Minibinder variants against ribosomal protein bS20

Target, small ribosomal subunit protein bS20: MANTQSAKKRIRSNARKHERNTVYRSRVKTMVKKAEMSIFSGTPDEEAVRDAISTLDKAAVKGIIHKNNAARRKSRLMKKLNAASA

Starting binder: SEPLEEESAEEALEREQHEIEQEFVRLNRRVQRIVRELRRRGMHDEAREIDRLFQEAARGMLRASDGPPSRAQKKVDRVERVLELAERIAQ

Co-folded model of the target and the binder:
């Protein structure tokens, strides 16, 4: 018979992980939006872009977003930055 | 409905959103080029007004990033009108 105490601990641990991932996804979104606003406004902030890229990389390492998703989003952000800077 | 199809549909929307945002950035370059020309001619009031209209659209594009691509497209449409105005002023 499965260990009921172990199953309860797993449920609580999964809930905490889900909550942390949700918060981290929100942080990624905020960092990317900050970088994007600088680009959309015509005064690109390269530091904000680097910070957003770093945050995307960290999210991929943590398994919060898929590595292919992170690579795609970084590429798209850089394309926007380059287009704004040309 | 398979999970891959739902993921693929979401990816298609994200790709469409990105393409619209890229078009916005390309229009920005054209607007900024005209704004710089207006400033060079000493037409500072006109340059400020064009830039103000553009900045309103830029804030709107950022807000539209959470919504459907049609919302972002409306911001592109607005910048196209700003560009048309800027071009007429610069003639």
């Amino acid at each position: 018979m499965a260990n009921t105490q172990s199953a309860k601990k797993r449920i609580r641990s999964n809930a905490r992980k889900h909550e942390r991932n949700t918060v981290y996804r929100s942080r990624v979104k905020t960092m990317v939006k900050k970088a994007e606003m600088s680009i959309f406004s015509g005064t690109p902030d390269e530091e904000a872009v680097r910070d957003a890229i770093s945050t995307l990389d960290k999210a991929a390492v943590k398994g919060i977003i898929h590595k292919n998703n992170a690579a795609r989003r970084k590429s798209r952000l850089m394309k926007k930055l380059n287009a704004a800077s040309a | 409905s398979e999970p891959l199809e739902e993921e693929s549909a979401e990816e298609a929307l994200e790709r469409e959103q990105h393409e619209i945002e890229q078009e916005f950035v390309r229009l920005n370059r054209r607007v900024q080029r005209i704004v710089r020309e207006l400033r060079r001619r000493g037409m500072h009031d006109e340059a400020r007004e064009i830039d103000r209209l553009f900045q309103e659209a830029a804030r709107g594009m950022l807000r539209a990033s959470d919504g459907p691509p049609s919302r972002a497209q409306k911001k592109v449409d607005r910048v196209e009108r700003v560009l048309e105005l800027a071009e007429r002023i610069a003639q």

All structures were computed rather than measured, as was every verdict on whether a substitution strengthened binding, weakened it or left it alone.

Design 1. Glu21Asp, Leu62Phe and Asp66Ala made the binder far inferior by the score to the start, which remained the running best. Glu21, on binder helix 1, had paired with target Lys80. On helix 2, Leu62 had rested against target Lys33 and Met37, and Asp66 had formed salt bridges with target Lys29 and Lys33. The variant could not be placed reliably, and the effects of a shorter acid, a bulky ring and a lost charge were inseparable.

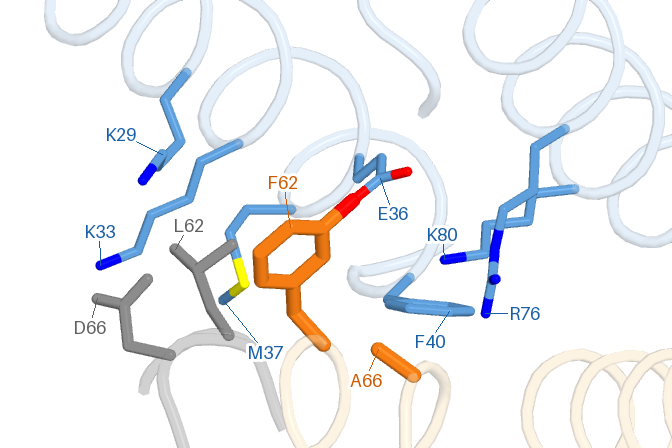
Leu62Phe and Asp66Ala with target Lys29, Lys33, Met37 and Phe40, showing old side chains in gray, new ones in orange and target residues in blue. Each close-up shows one of several predicted models, with close polar atoms joined by dashes; the text goes by what most predictions agree on, which may be fewer bonds.

Design 2. With Val25Met, Arg29Met and Gln55His, the design was much inferior to the running best. Val25 had sat against target Phe40, Ala83 and Ala84, while Arg29 and Gln55 had hydrogen-bonded to the backbones of target Ala83 and Ser41, respectively. Crowding or lost hydrogen bonds may have contributed, but no dependable complex was predicted.

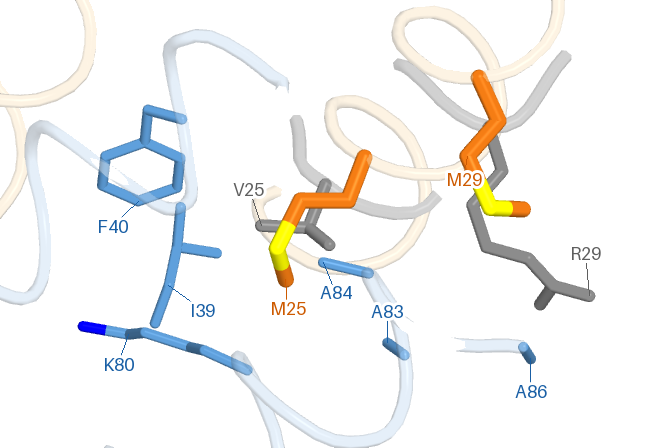
Val25Met and Arg29Met with target Phe40, Ala83, Ala84 and Ala86.

Design 3. Glu21Met, Arg29Tyr and Arg59Leu were together inferior by a wide margin, leaving the binder's position uncertain. Methionine could not reproduce the salt bridge from Glu21 to target Lys80, and tyrosine put a rigid ring where Arg29 had met the target's C-terminal alanines. Arg59, on helix 2, had only grazed target Met37.

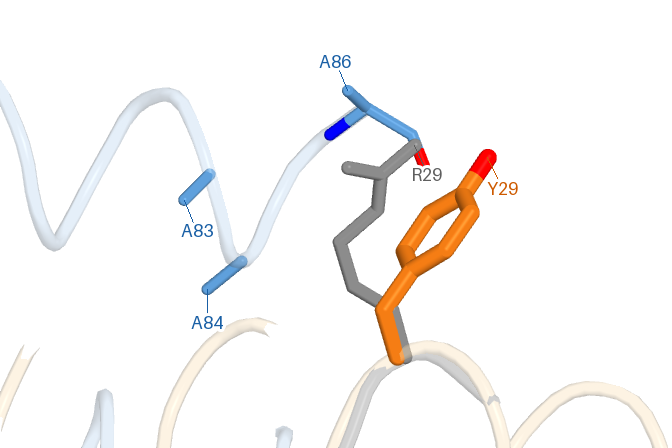
Arg29Tyr overlaid on the earlier pose, with target Ala83, Ala84 and Ala86.

Design 4. The combination of Arg29Lys, Leu62Ile and Asp66Ala was far inferior by the score and gave no trustworthy arrangement. As in design 1, it removed the acid that had paired with target Lys29 and Lys33 and reshaped the side chain against target Met37. Either could have mattered, as could losing the arginine beside target Ala83.

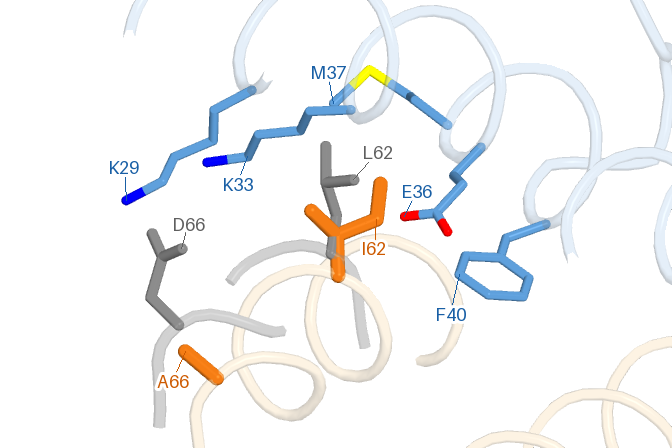
Leu62Ile and Asp66Ala with target Lys29, Lys33, Met37 and Phe40.

Design 5. His18Leu was far superior by the score and became the running best. On helix 1, histidine had contacted target Arg76, whereas leucine lay against target Arg76, Lys79 and Lys80. These basic residues have long hydrocarbon stems, which probably suited a nonpolar partner. Binder Glu14 also gained a backbone hydrogen bond with target Arg76, and binder Glu21 and Gln22 settled against target Lys80 and Ala83, respectively. Binder Asp66 lost its salt bridge to target Lys29.

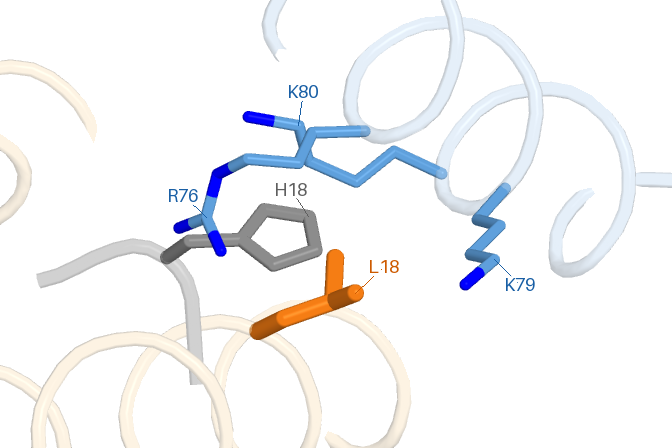
His18Leu with target Arg76, Lys79 and Lys80.

Design 6. Arg26Met was about level with the running best and was not kept. Both side chains at this helix 1 position only brushed target Ala83, so exchanging a charge for a hydrophobic group apparently had little to act on.

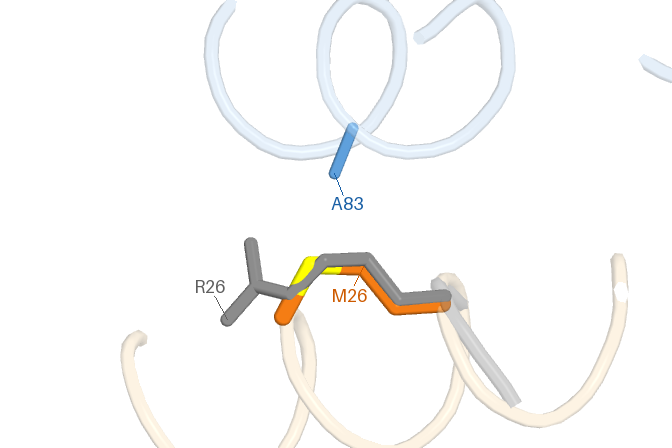
Arg26Met with target Ala83.

Design 7. Glu14Asp with Met61Ile left the score essentially unchanged, and neither was carried forward. The shorter acid on helix 1 kept the salt bridge to target Arg72 and added one to target Arg76. On helix 2, isoleucine met target Phe40 as methionine had. Binder Asn28 lost its hydrogen bond to the target Phe40 backbone and binder Leu62 its contact with target Glu36, so gains and losses may have cancelled.

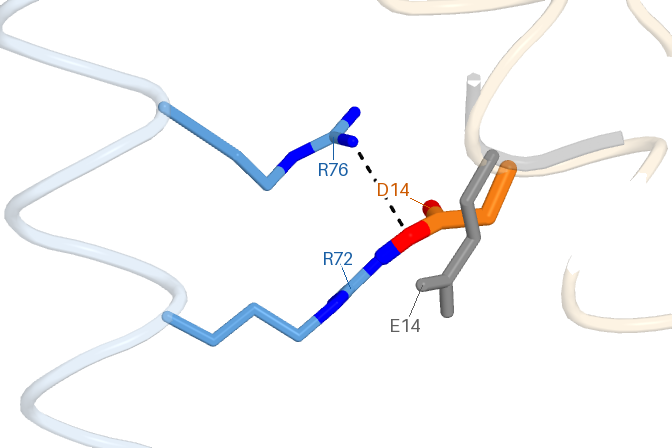
Glu14Asp with target Arg72 and Arg76.

Design 8. Glu14Asp, Asn28Asp and Arg59Leu produced a greatly inferior design with no reliable placement. Asn28, on helix 1, had hydrogen-bonded to the backbone of target Ile39 and Phe40. An amide can donate hydrogen bonds to backbone carbonyls and a charged aspartate cannot, which offered a plausible cause. However, the side chains facing target Arg72 and Met37 had changed too.

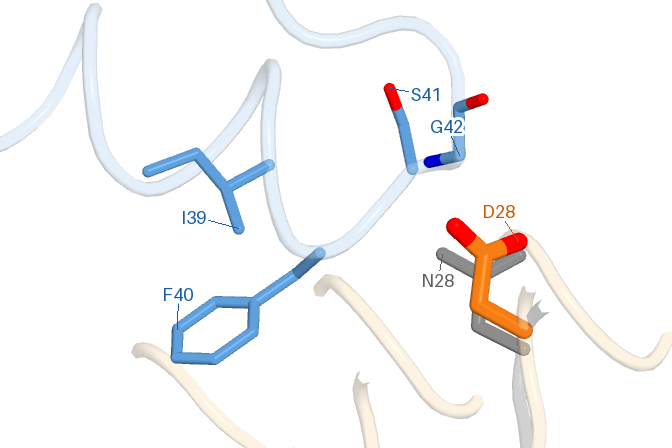
Asn28Asp overlaid on the earlier pose, with target Ile39, Phe40, Ser41 and Gly42.

Design 9. Arg59Leu alone was comparable to the running best and was set aside. Arginine had leaned on target Met37, which leucine scarcely reached, and binder Asn28 lost its bond to the target Ile39 backbone. With Glu14Asp also tolerated in design 7, Asn28Asp became the likeliest source of the drop in design 8.

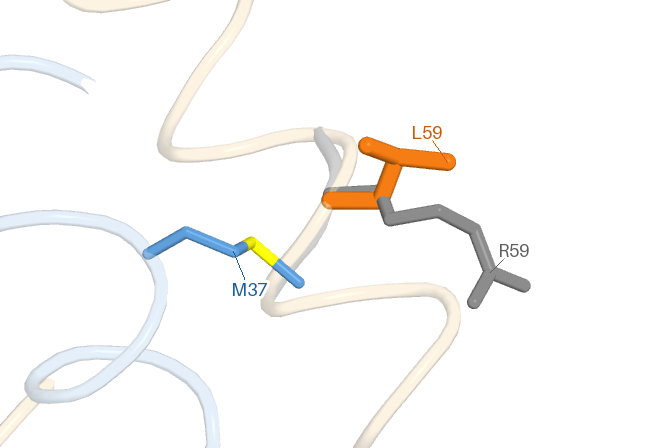
Arg59Leu with target Met37.

Design 10. Carrying Arg29Phe, Met61Tyr and Ser65Gln, this design was far inferior by the score. Arg29 had bonded to the target Ala86 backbone, Met61 had touched target Phe40, and Ser65 on helix 2 had hydrogen-bonded to target Lys33. Two rings and a longer amide may not have fitted, but the modelled complex was too uncertain to tell.

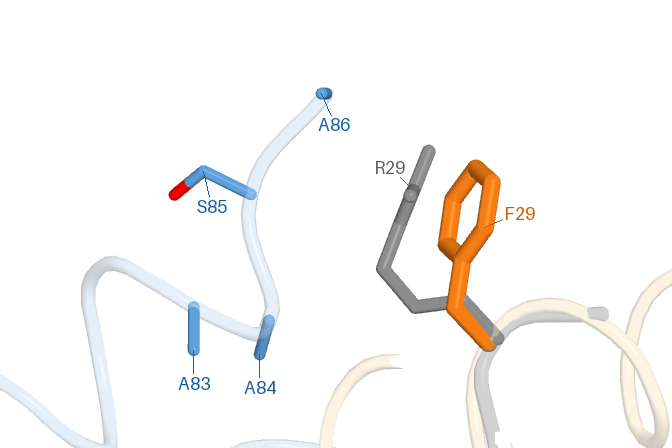
Arg29Phe overlaid on the earlier pose, with target Ala83, Ala84, Ser85 and Ala86.

Design 11. Glu21Tyr, Arg26Ala and Arg29Val proved much inferior to the running best. Tyr21 still lay against target Phe40 and Lys80 but lacked the salt bridge to that lysine, and neither Ala26 nor Val29 held a lasting target contact. Binder Glu14 lost its backbone bond with target Arg76, and binder Val25 left target Ile39 and Ala83. Helix 1 seemed to have loosened, which a new salt bridge from binder Asp66 to target Arg76 did not offset.

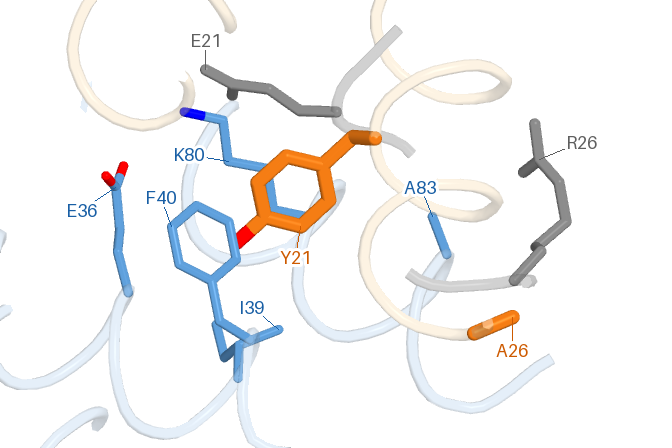
Glu21Tyr and Arg26Ala with target Glu36, Phe40, Lys80 and Ala83.

Design 12. Glu6Gly with Arg29Val was superior by the score, and both entered the running best. Position 6, in a binder loop, had no stable target contact before or after. Val29 stayed against target Ala84 while giving up arginine's contacts with target Ala86, so the contacts did not explain the gain. The result did suggest that design 11 had suffered from its other substitutions, or from the combination.

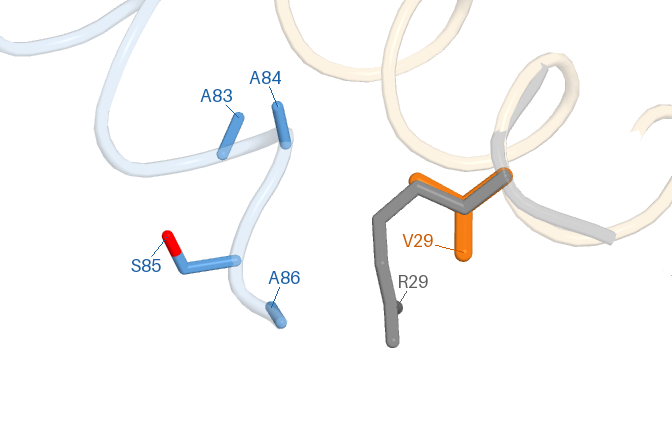
Arg29Val with target Ala83, Ala84, Ser85 and Ala86.

Design 13. Ala58Val and Leu62Met, both on helix 2, were jointly inferior by a large margin. Ala58 had sat against target Phe40, and Leu62 among target Lys33, Glu36, Met37 and Phe40. No credible complex emerged, perhaps because this closely fitted patch could not take an added branch or a longer chain.

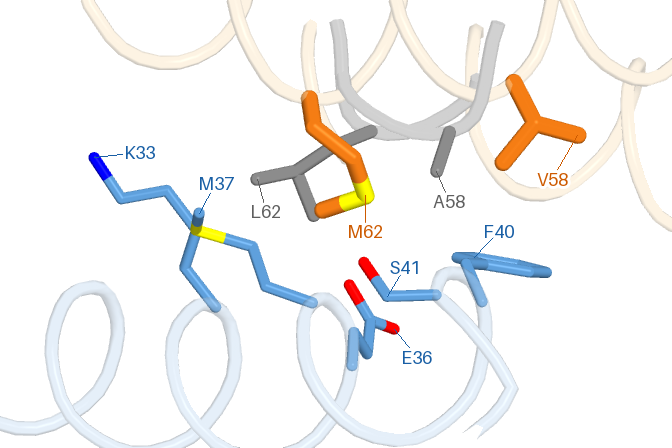
Leu62Met and Ala58Val with target Lys33, Glu36, Met37 and Phe40.

Design 14. Phe54Tyr and Arg59Gln roughly tied with the running best and were not retained. On helix 2, Tyr54 preserved the ring's contacts with target Phe40 and Ser41 and added a hydrogen bond to the target Phe40 backbone. Gln59 met target Met37 as arginine had. The extra bond brought no evident benefit, possibly because a hydroxyl must give up water to form it.

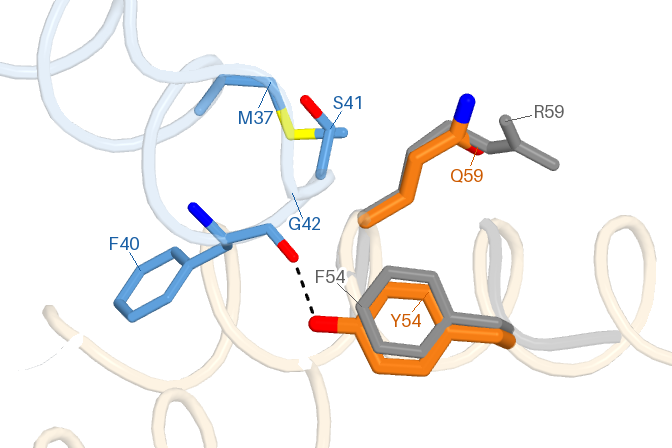
Phe54Tyr and Arg59Gln with target Met37, Phe40, Ser41 and Gly42.

Design 15. Glu2Leu, Phe54Ser and Ser70Glu gave a design superior by the score, and all three were carried forward. Binder positions 2, in a loop, and 70, on helix 3, had no persistent target contact in either form. Ser54 gave up the contact with target Phe40 and only skimmed target Ser41. Meanwhile, binder Gln22 gained a hydrogen bond to the target Lys79 backbone, binder Arg26 closed on target Ala83, and binder Val29 reached target Gly42. Backbone bonds from binder Asn28 to target Ile39 and from binder Leu62 to target Lys33 were lost. Removing the ring may have let helix 1 settle differently, but no substitution was tested alone.

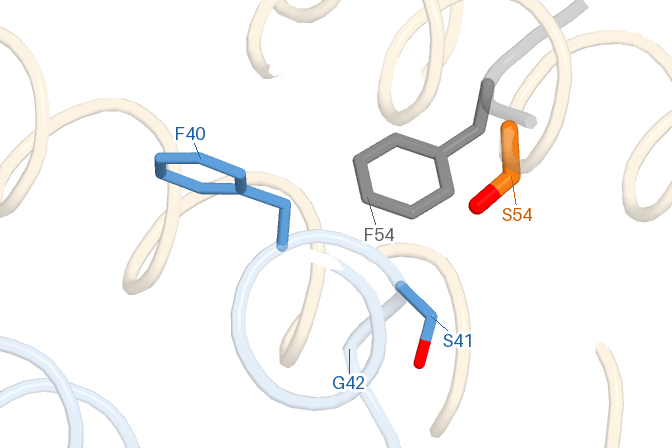
Phe54Ser with target Phe40, Ser41 and Gly42.

Design 16. After Glu14Asp and Arg59Lys, the score was much the same, and the running best stood. Asp14 retained the salt bridge to target Arg72 and the backbone bond with target Arg76, while Lys59 still rested on target Met37. Both charges and contacts were conserved.

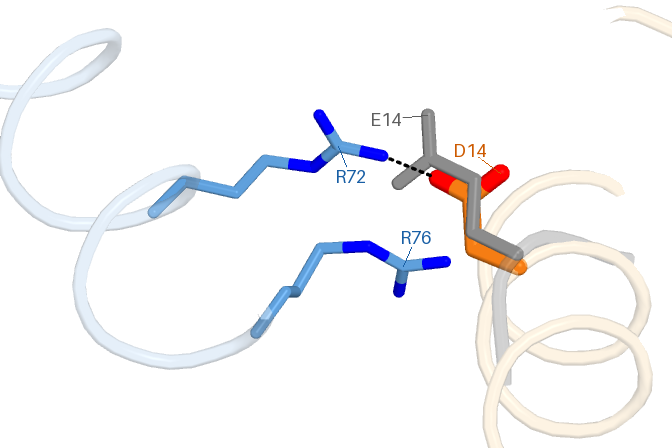
Glu14Asp beside target Arg72 and Arg76.

Design 17. Asn28Lys with Met61Ile was far inferior by the score and could not be positioned with confidence. Asn28 had bonded to the backbone of target Phe40, and Met61 had lain against the same residue. Since Met61Ile was tolerated in design 7, suspicion fell on the long, charged lysine. Together with design 8, this suggested that position 28 favored a compact, neutral amide.

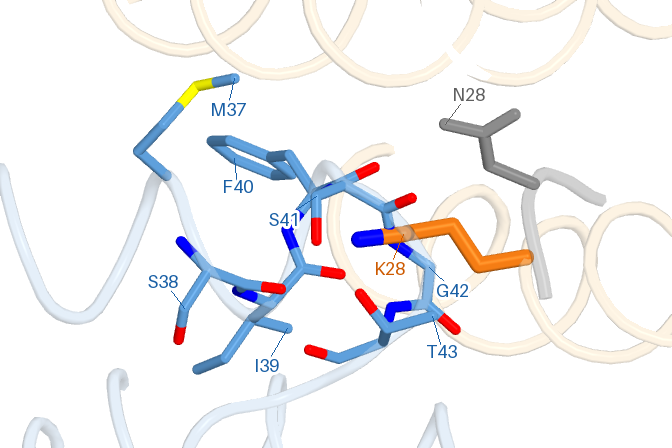
Asn28Lys overlaid on the earlier pose, with target Ile39, Phe40, Ser41 and Gly42.

Design 18. Arg15Lys made no appreciable difference to the score and was not adopted. Arg15, on helix 1, had made only glancing contact with target Arg76, and lysine made none consistently, so there was probably little to lose.

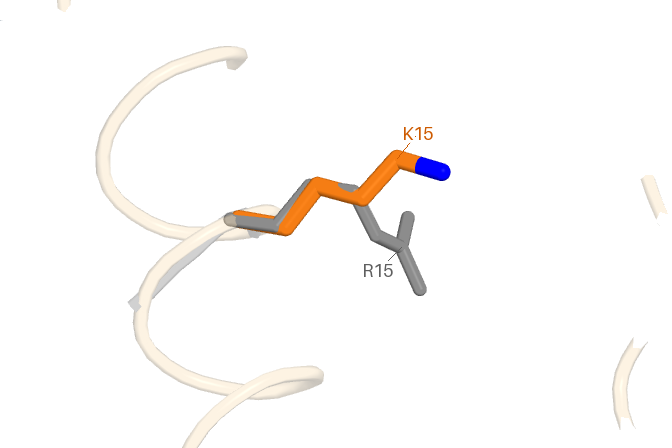
Arg15Lys, with no target residue near enough to be drawn.

The overall best was design 15, far superior to the start by the score and with a confidently predicted interface. It carried Glu2Leu, Glu6Gly, His18Leu, Arg29Val, Phe54Ser and Ser70Glu.

Final binder: SLPLEGESAEEALEREQLEIEQEFVRLNVRVQRIVRELRRRGMHDEAREIDRLSQEAARGMLRASDGPPERAQKKVDRVERVLELAERIAQ

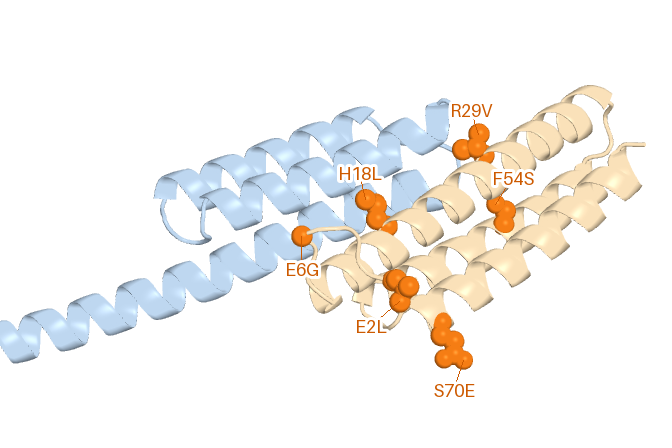
The final complex, with the target in pale blue, the binder in pale orange and side chains that differ from the start as orange spheres.

The predictions favored a binder whose two helices enclosed target Phe40, using Phe24, Val25, Ala58, Met61 and Leu62. The clearest gain in predicted binding came from leucine at binder position 18, against target Arg76, Lys79 and Lys80. A compact valine at binder position 29 suited target Gly42 and Ala84, although its contribution was never isolated. Around this nonpolar center, the favored design paired binder Glu14, Glu21 and Asp66 with target Arg72, Lys80 and Lys33, respectively. Its neutral amides Gln22, Asn28 and Gln55 bonded to the target backbone, and its Ser65 to target Lys33.

The predictions allowed either acid at binder position 14, methionine or isoleucine at 61, and some variety at 15, 26 and 59, while position 54 needed no ring. They disfavored designs that put either charge at binder position 28, replaced Glu21, removed the Asp66 acid, enlarged Val25 or Ala58, reshaped Leu62, or placed rings at 29 or 61. Each of those substitutions came with others, so the cautions apply most firmly to the combinations tested.